User: What is the target?

Expert: It is a helix-turn-helix domain-containing protein from Bacteroidota, or possibly one domain of it.

User: And the site?

Expert: It spans several helices and neighbouring loops, mostly in the second half of the chain. All structures and binding outcomes here are computed, not measured.

User: Here is the target: MDTLLGVYLDKLNINKAKVSRAIGIKRQRISDLCNKKNAKPSPEEYYKIVLATILLDNKSENEFNNSFDEVFPERPKVDFLSDSIHLSQESRFIRRHFLTQTTIEKEIKMSDGKISRLGSEDVKEVLAVELICFIEGLGLDVLKTFKEIYGDLVLSSDSED

The first template, a 63-residue minibinder, is: NKRELFEEILRAFINFLRFLRKKGRLSESLLERLMERFYKIAKKFGGDYEEEAEKAFEEFEKE

Is Asn15Leu+Leu20Glu an upgrade over this template for binding?

Expert: No, it's a large predicted downgrade. In the template, binder Asn15 only grazes target Leu99, while Leu20 rests against target Ile149. The mutant has no reliable pose. A charge beside that isoleucine may be costly, but the two mutations can't be judged separately.

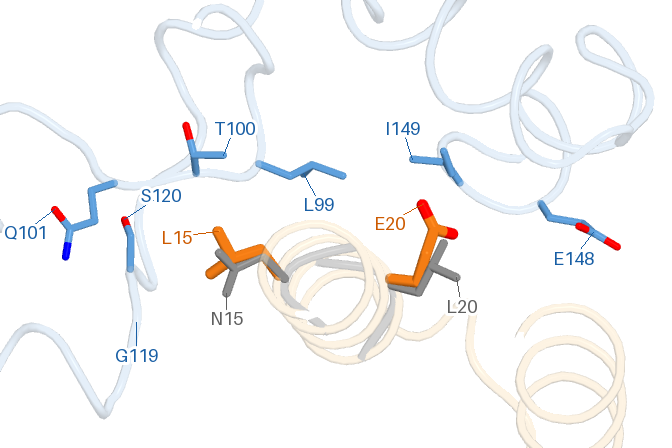
Asn15Leu+Leu20Glu laid onto the template's pose near target Leu99 and Ile149, with old side chains gray, new ones orange and target residues blue. Throughout, dashed lines are the polar contacts of just the one model drawn; the description keeps to bonds found in a majority of the models.

User: Is binding gained or reduced with Asn15Phe?

Expert: Gained, according to the prediction. Where asparagine hardly reaches the target, the ring packs against target Phe98, Val123, Lys124 and Val126, probably covering a largely nonpolar patch. The pose shifts, and binder Arg33 adds packing against target Glu148. This design becomes the template.

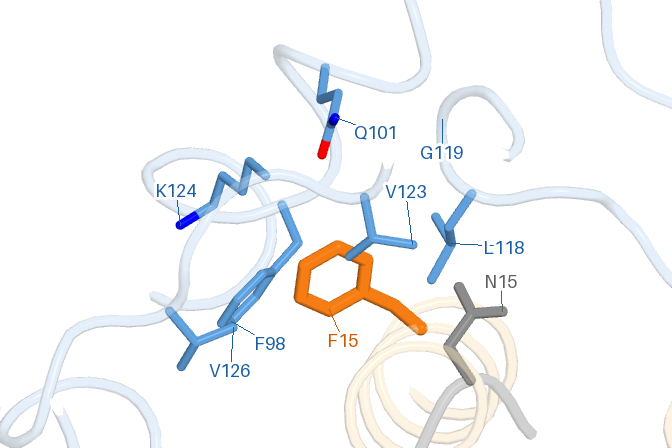
Asn15Phe with target Phe98, Val123, Lys124 and Val126.

User: How does Phe15Glu+Arg25Ile+Phe45Glu affect recognition of the target?

Expert: Predicted recognition suffers badly, and no convincing pose emerges. Besides Phe15, the binder gives up Phe45, which lies against target Leu87, and Arg25, which forms a salt bridge with target Glu44 and packs on Ile149 and Tyr150. Charging two hydrophobic contacts and removing an ion pair could each contribute.

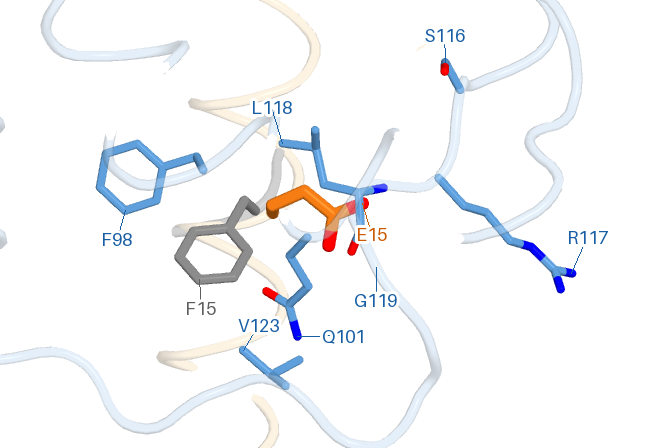
Phe15Glu laid onto the template's pose near target Phe98 and Val123.

User: Tighter or looser binding after Glu4Asp+Glu7Met+Phe15Thr?

Expert: Much looser, the model predicts. Thr15 only skims target Phe98 and Leu99, and binder Lys44 loses target Leu81. Met7 reaches target Ile115 and Asp4 makes no lasting contact, both replacing glutamates that hardly touch the target. Losing the ring is the likeliest cause, though it isn't isolated.

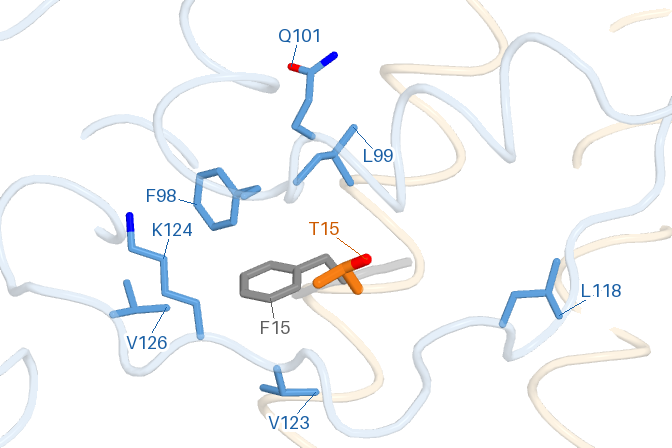
Phe15Thr with target Phe98, Leu99, Val123 and Val126.

User: Does Phe13Tyr+Glu63Gln upgrade the template?

Expert: No, predicted binding drops sharply, and the contacts don't explain it. Tyr13 meets target Phe134 and Leu138 just as phenylalanine does, and position 63 loses only a faint touch on target Ile115. Burying a hydroxyl among nonpolar side chains is one possible cost.

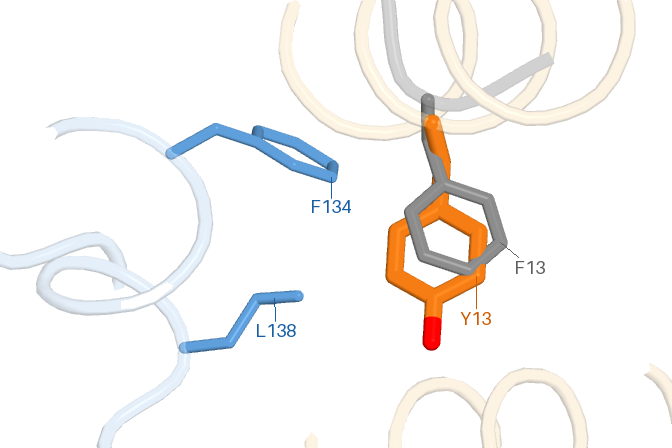
Phe13Tyr with target Phe134 and Leu138.

User: Is binding gained or reduced with Glu8Ala+Arg25Ser+Arg33His?

Expert: Greatly reduced in the prediction, with no dependable pose. Three salt bridges go at once: binder Glu8 to target Arg95, Arg25 to target Glu44, and Arg33 to target Glu148. Glu8 and Arg33 also hydrogen-bond to target Ser91 and Thr145, respectively. The pairings may matter collectively, but their individual worth is unclear.

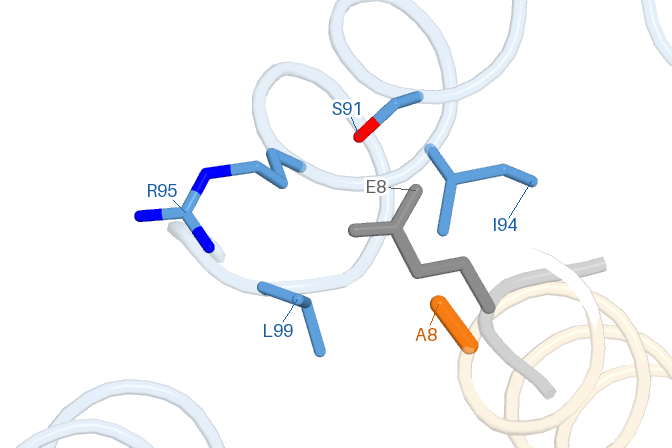
Glu8Ala with target Ser91, Ile94 and Arg95.

User: Can you help me understand what Arg11Tyr does to recognition?

Expert: Predicted recognition looks essentially the same. Binder Arg11 packs against target Leu99 and Met110, whereas tyrosine just brushes Leu99 and Ile115. Elsewhere, binder Glu8 gains target Ile94, and Lys22 hydrogen-bonds to the backbone of target Ser120. These changes may offset each other, and the template keeps Arg11.

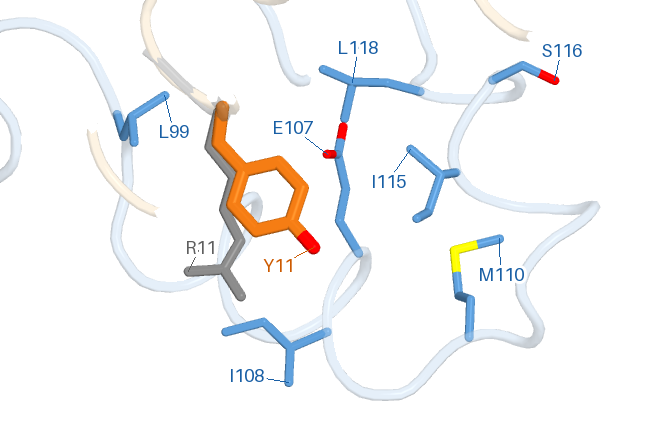
Arg11Tyr with target Leu99, Met110 and Ile115.

User: Tighter or looser after Leu30His+Arg37Ile+Lys55Ser?

Expert: Far looser by prediction, without a trustworthy pose. In the template, Leu30 packs against target Glu148 and Ile149. Arg37 lies against target Leu138 and Leu140 and hydrogen-bonds to the backbone of Leu138 and Gly139, while Lys55 has no stable contact. A polar histidine may suit the Ile149 surface poorly, but the blame can't be assigned.

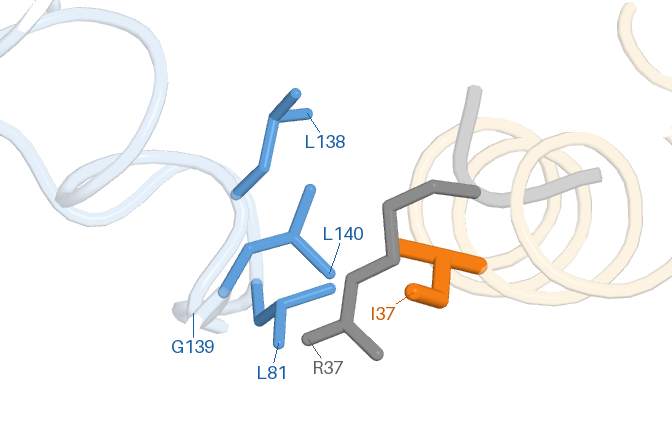
Arg37Ile with target Leu138, Gly139 and Leu140.

User: Is Glu8Trp+Phe13Leu+Arg18His an upgrade?

Expert: No, it's a predicted sideways move, so the template stands. Trp8 trades the glutamate's salt bridge and hydrogen bond for packing against target Arg95 and Phe98. Leu13 keeps target Phe134 but loses Leu138, and His18 gives up the arginine's contact with target Val123. The tryptophan's broad face may compensate, and the Glu8 salt bridge appears replaceable.

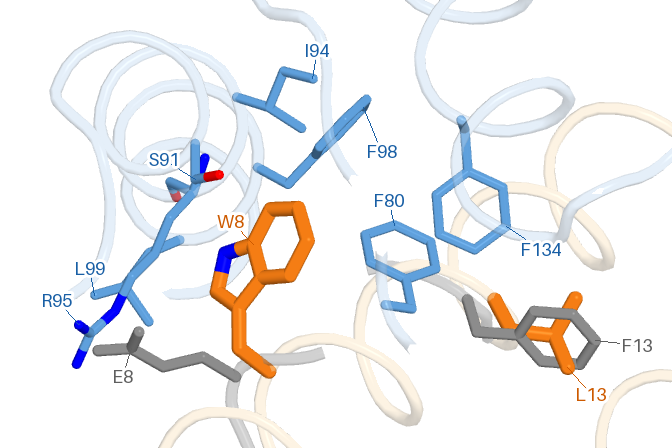
Glu8Trp+Phe13Leu with target Arg95, Phe98 and Phe134.

User: Is binding gained or reduced with Leu5Val+Arg11Gly+Phe19Tyr?

Expert: Gained, in the model, although the contacts don't show why. Val5 keeps target Leu87 but loses Ser91, Gly11 gives up the arginine's packing and only grazes target Met110, and Tyr19 keeps target Val126 but loses Val123. Binder Glu8 also stops packing against target Arg95. No single mutation can take the credit, and all three enter the template.

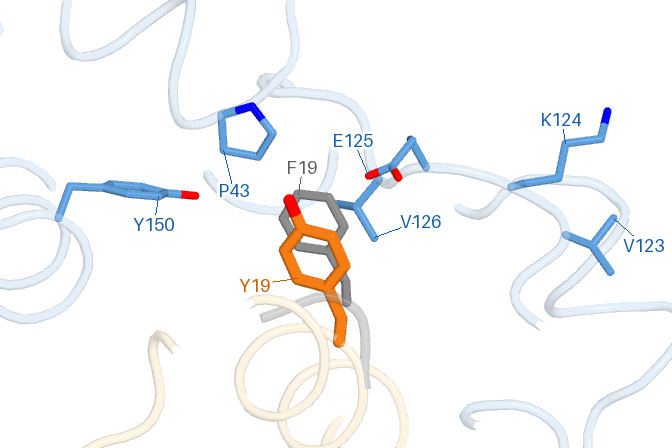
Phe19Tyr with target Val123, Glu125 and Val126.

User: What does Lys22Ala do to recognition?

Expert: Predicted recognition suffers. Binder Lys22 forms a salt bridge with target Asp122, whereas alanine makes no steady contact, and the pose shifts. The long, positive side chain probably helps locate the binder against this acidic stretch, so Lys22 stays.

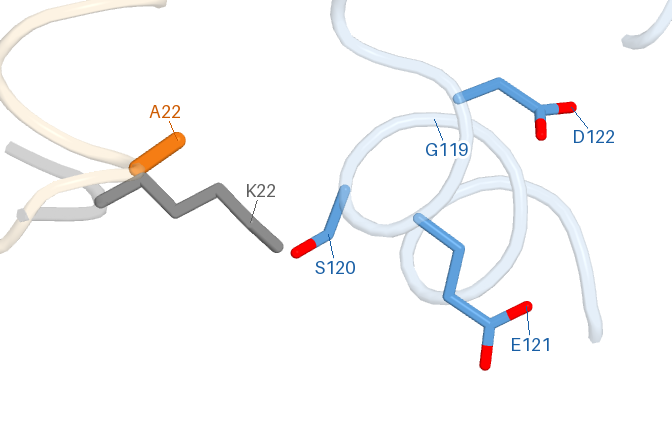
Lys22Ala with target Glu121 and Asp122.

User: Tighter or looser after Ala12Ile+Arg37Ala?

Expert: Tighter, by prediction. Binder Ala12 hardly reaches target Leu99 and Phe134, but isoleucine packs against target Ile94, Arg95, Phe98 and Phe134 in a shifted pose. Ala37 keeps target Leu140 while losing the arginine's packing and backbone hydrogen bond with Leu138. Filling a hydrophobic gap at position 12 is the plausible, though untested, explanation. Both mutations join the template.

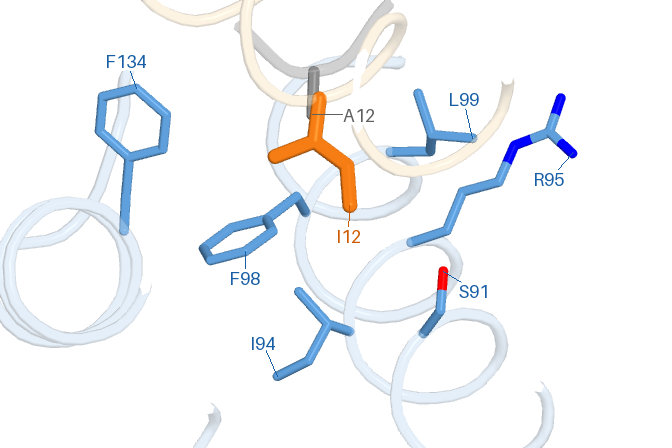
Ala12Ile with target Ile94, Arg95, Phe98 and Phe134.

User: Is Ala37Val an upgrade over the template?

Expert: No, predicted binding is about level. Valine touches target Leu138 instead of Leu140, and binder Arg33 loses its packing against target Glu148. Exchanging one leucine for another seems to bring nothing extra, so Ala37 remains.

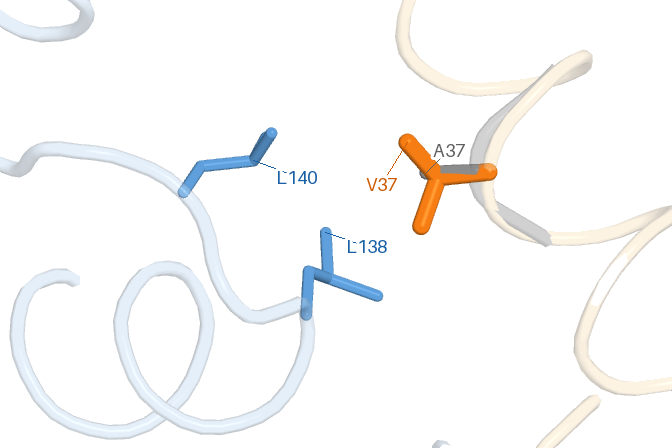
Ala37Val with target Leu138 and Leu140, the old binder laid onto the new pose.

User: Is binding gained or reduced with Phe16Tyr?

Expert: Neither; the prediction is essentially unchanged. Binder Phe16 sits among target Phe98, Val126, Glu130, Leu131 and Phe134. Tyrosine keeps most of that packing and hydrogen-bonds to the backbone of Phe98 and Glu130, which may repay the cost of burying its hydroxyl. Binder Val5, Ile9 and Tyr19 gain contacts, while Lys44 loses target Leu81. The template keeps Phe16.

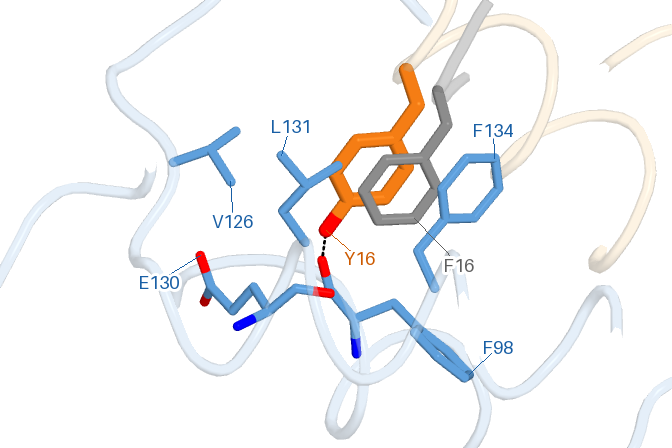
Phe16Tyr with target Phe98, Val126, Glu130, Leu131 and Phe134.

User: How does Tyr19Trp+Leu20Pro+Leu34Pro affect recognition?

Expert: It suffers severely in the prediction, leaving no credible pose. In the template, Tyr19 meets target Val126, Leu20 meets target Ile149, and Leu34 lightly touches target Leu138 and Leu140. Proline lacks the backbone hydrogen a helix needs, so placing one in each contacting helix probably distorts the binder. That says little about Trp19.

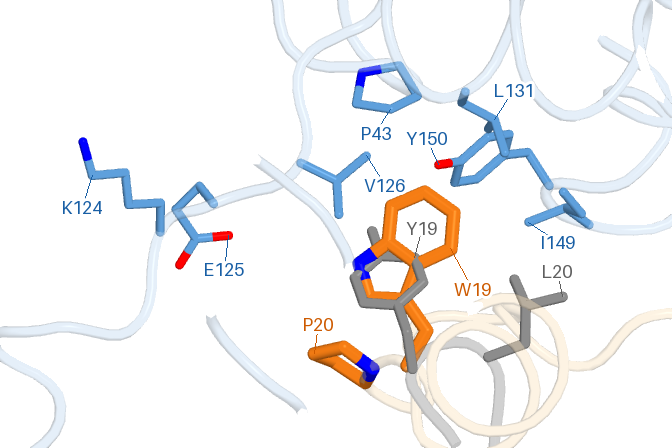
Tyr19Trp+Leu20Pro with target Val126, Leu131 and Ile149.

User: Tighter or looser after Lys22Trp+Leu30Asn?

Expert: Much looser, the model suggests, and it can't place the binder reliably. In this template, Lys22 only brushes target Val123, while Leu30 packs against target Glu148 and Ile149. Both polar replacements at position 30 come with large losses, hinting that it needs a hydrophobic side chain. Neither is tested alone, however, and removing Lys22 is costly in an earlier template.

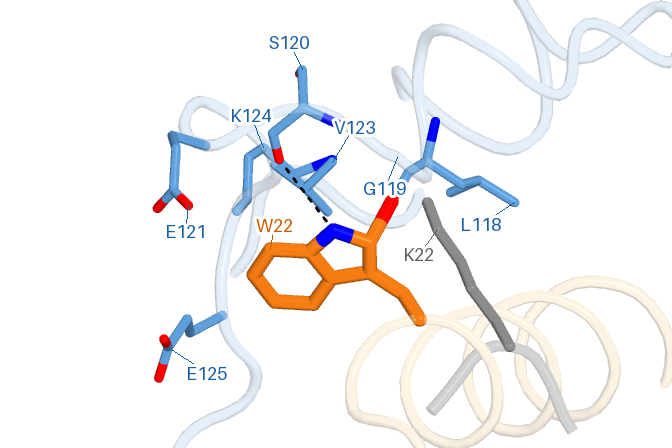
Lys22Trp with target Ser120, Glu121 and Val123.

User: Is Tyr19Asn+Ile41Asp an upgrade?

Expert: No, it's a steep predicted downgrade. Asn19 still touches target Val126, but Asp41 retains only target Leu81 of the isoleucine's Phe80 and Leu81 pair. The pose shifts: binder Ile9 and Phe45 gain target Leu81, Lys44 loses it, and Ile12 loses target Ile94 and Phe134. A charge on this oily loop may unseat the binder, though the smaller Asn19 could contribute.

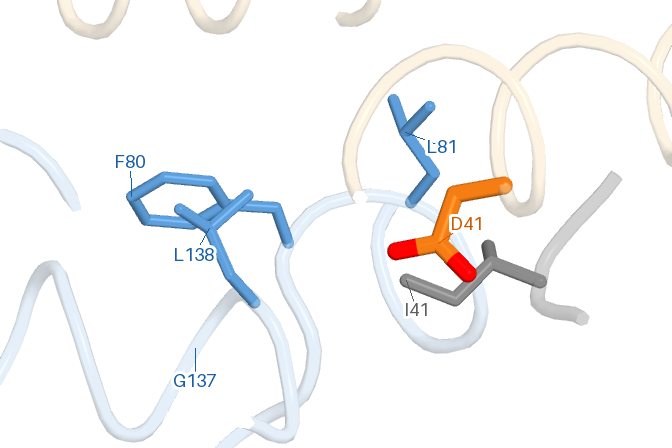
Ile41Asp with target Phe80 and Leu81.

User: Is binding gained or reduced with Phe13Met+Ala37Ile?

Expert: Neither; predicted binding holds about steady, and the template is kept. Met13 preserves the contacts with target Phe134 and Leu138. Ile37 adds target Leu138 to Leu140, but the pose shifts and binder Arg33 loses packing against target Glu148. Both positions seem to accept several nonpolar shapes, so Ile37 is unlikely to explain the earlier loss with Leu30His+Arg37Ile+Lys55Ser by itself.

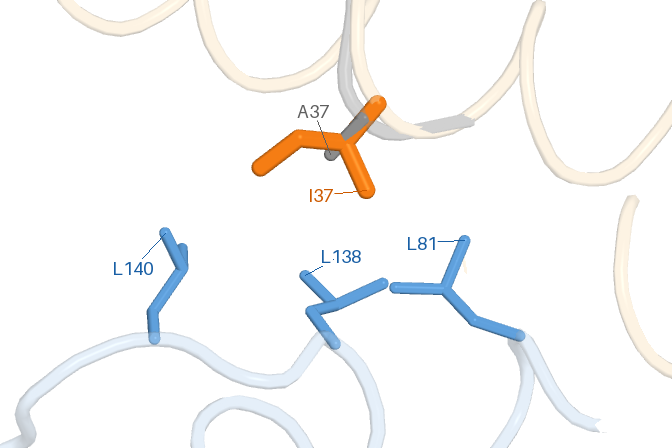
Ala37Ile with target Leu138 and Leu140, the old binder laid onto the new pose.

User: Which design comes out best overall?

Expert: The one carrying Leu5Val+Arg11Gly+Ala12Ile+Asn15Phe+Phe19Tyr+Arg37Ala. It is predicted to bind far better than the starting design, with a confidently modelled interface.

Its sequence is: NKREVFEEILGIFIFFLRYLRKKGRLSESLLERLMEAFYKIAKKFGGDYEEEAEKAFEEFEKE

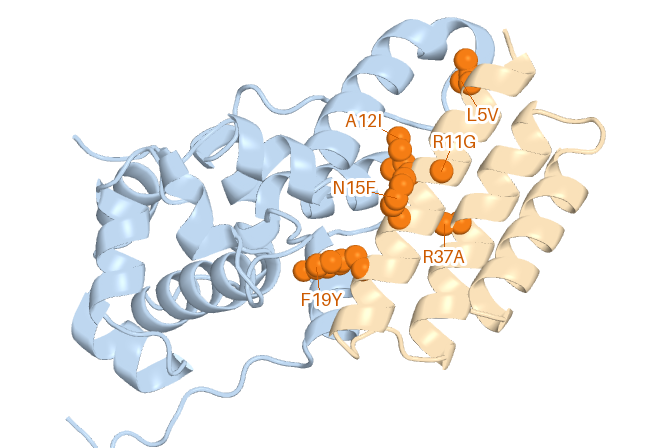
The whole final complex, with the target pale blue, the binder pale orange and side chains that differ from the start as orange spheres.

User: What does this target want from a binder?

Expert: The predictions favor a hydrophobic face built from two intact helices. On the first, binder Ile12, Phe13 and Phe16 cover the patch around target Ile94, Phe98, Leu131, Phe134 and Leu138. Position 13 appears to accept leucine or methionine, and position 16 accepts tyrosine. Phenylalanine at 15 is the only mutation that improves predicted binding alone, although it isn't among the final pose's main contacts.

Around that centre, binder Ile9 and Ile41 meet target Phe80, Tyr19 meets target Val126, and Leu20 and Leu30 meet target Ile149. Alanine suffices at 37, where extra bulk brings no predicted gain.

At the edges, the models favor complementary charges: binder Glu8 with target Arg95, Lys23 with target Glu125, Arg25 with target Glu44, and Arg33 with target Glu148. Glu8 looks replaceable, while lysine is preferred over alanine at 22.

The predictions argue against prolines in the helices, tyrosine at 13, and charged or small polar side chains at 15, 20, 30 and 41. Those warnings come from combined mutations, so each is an inference.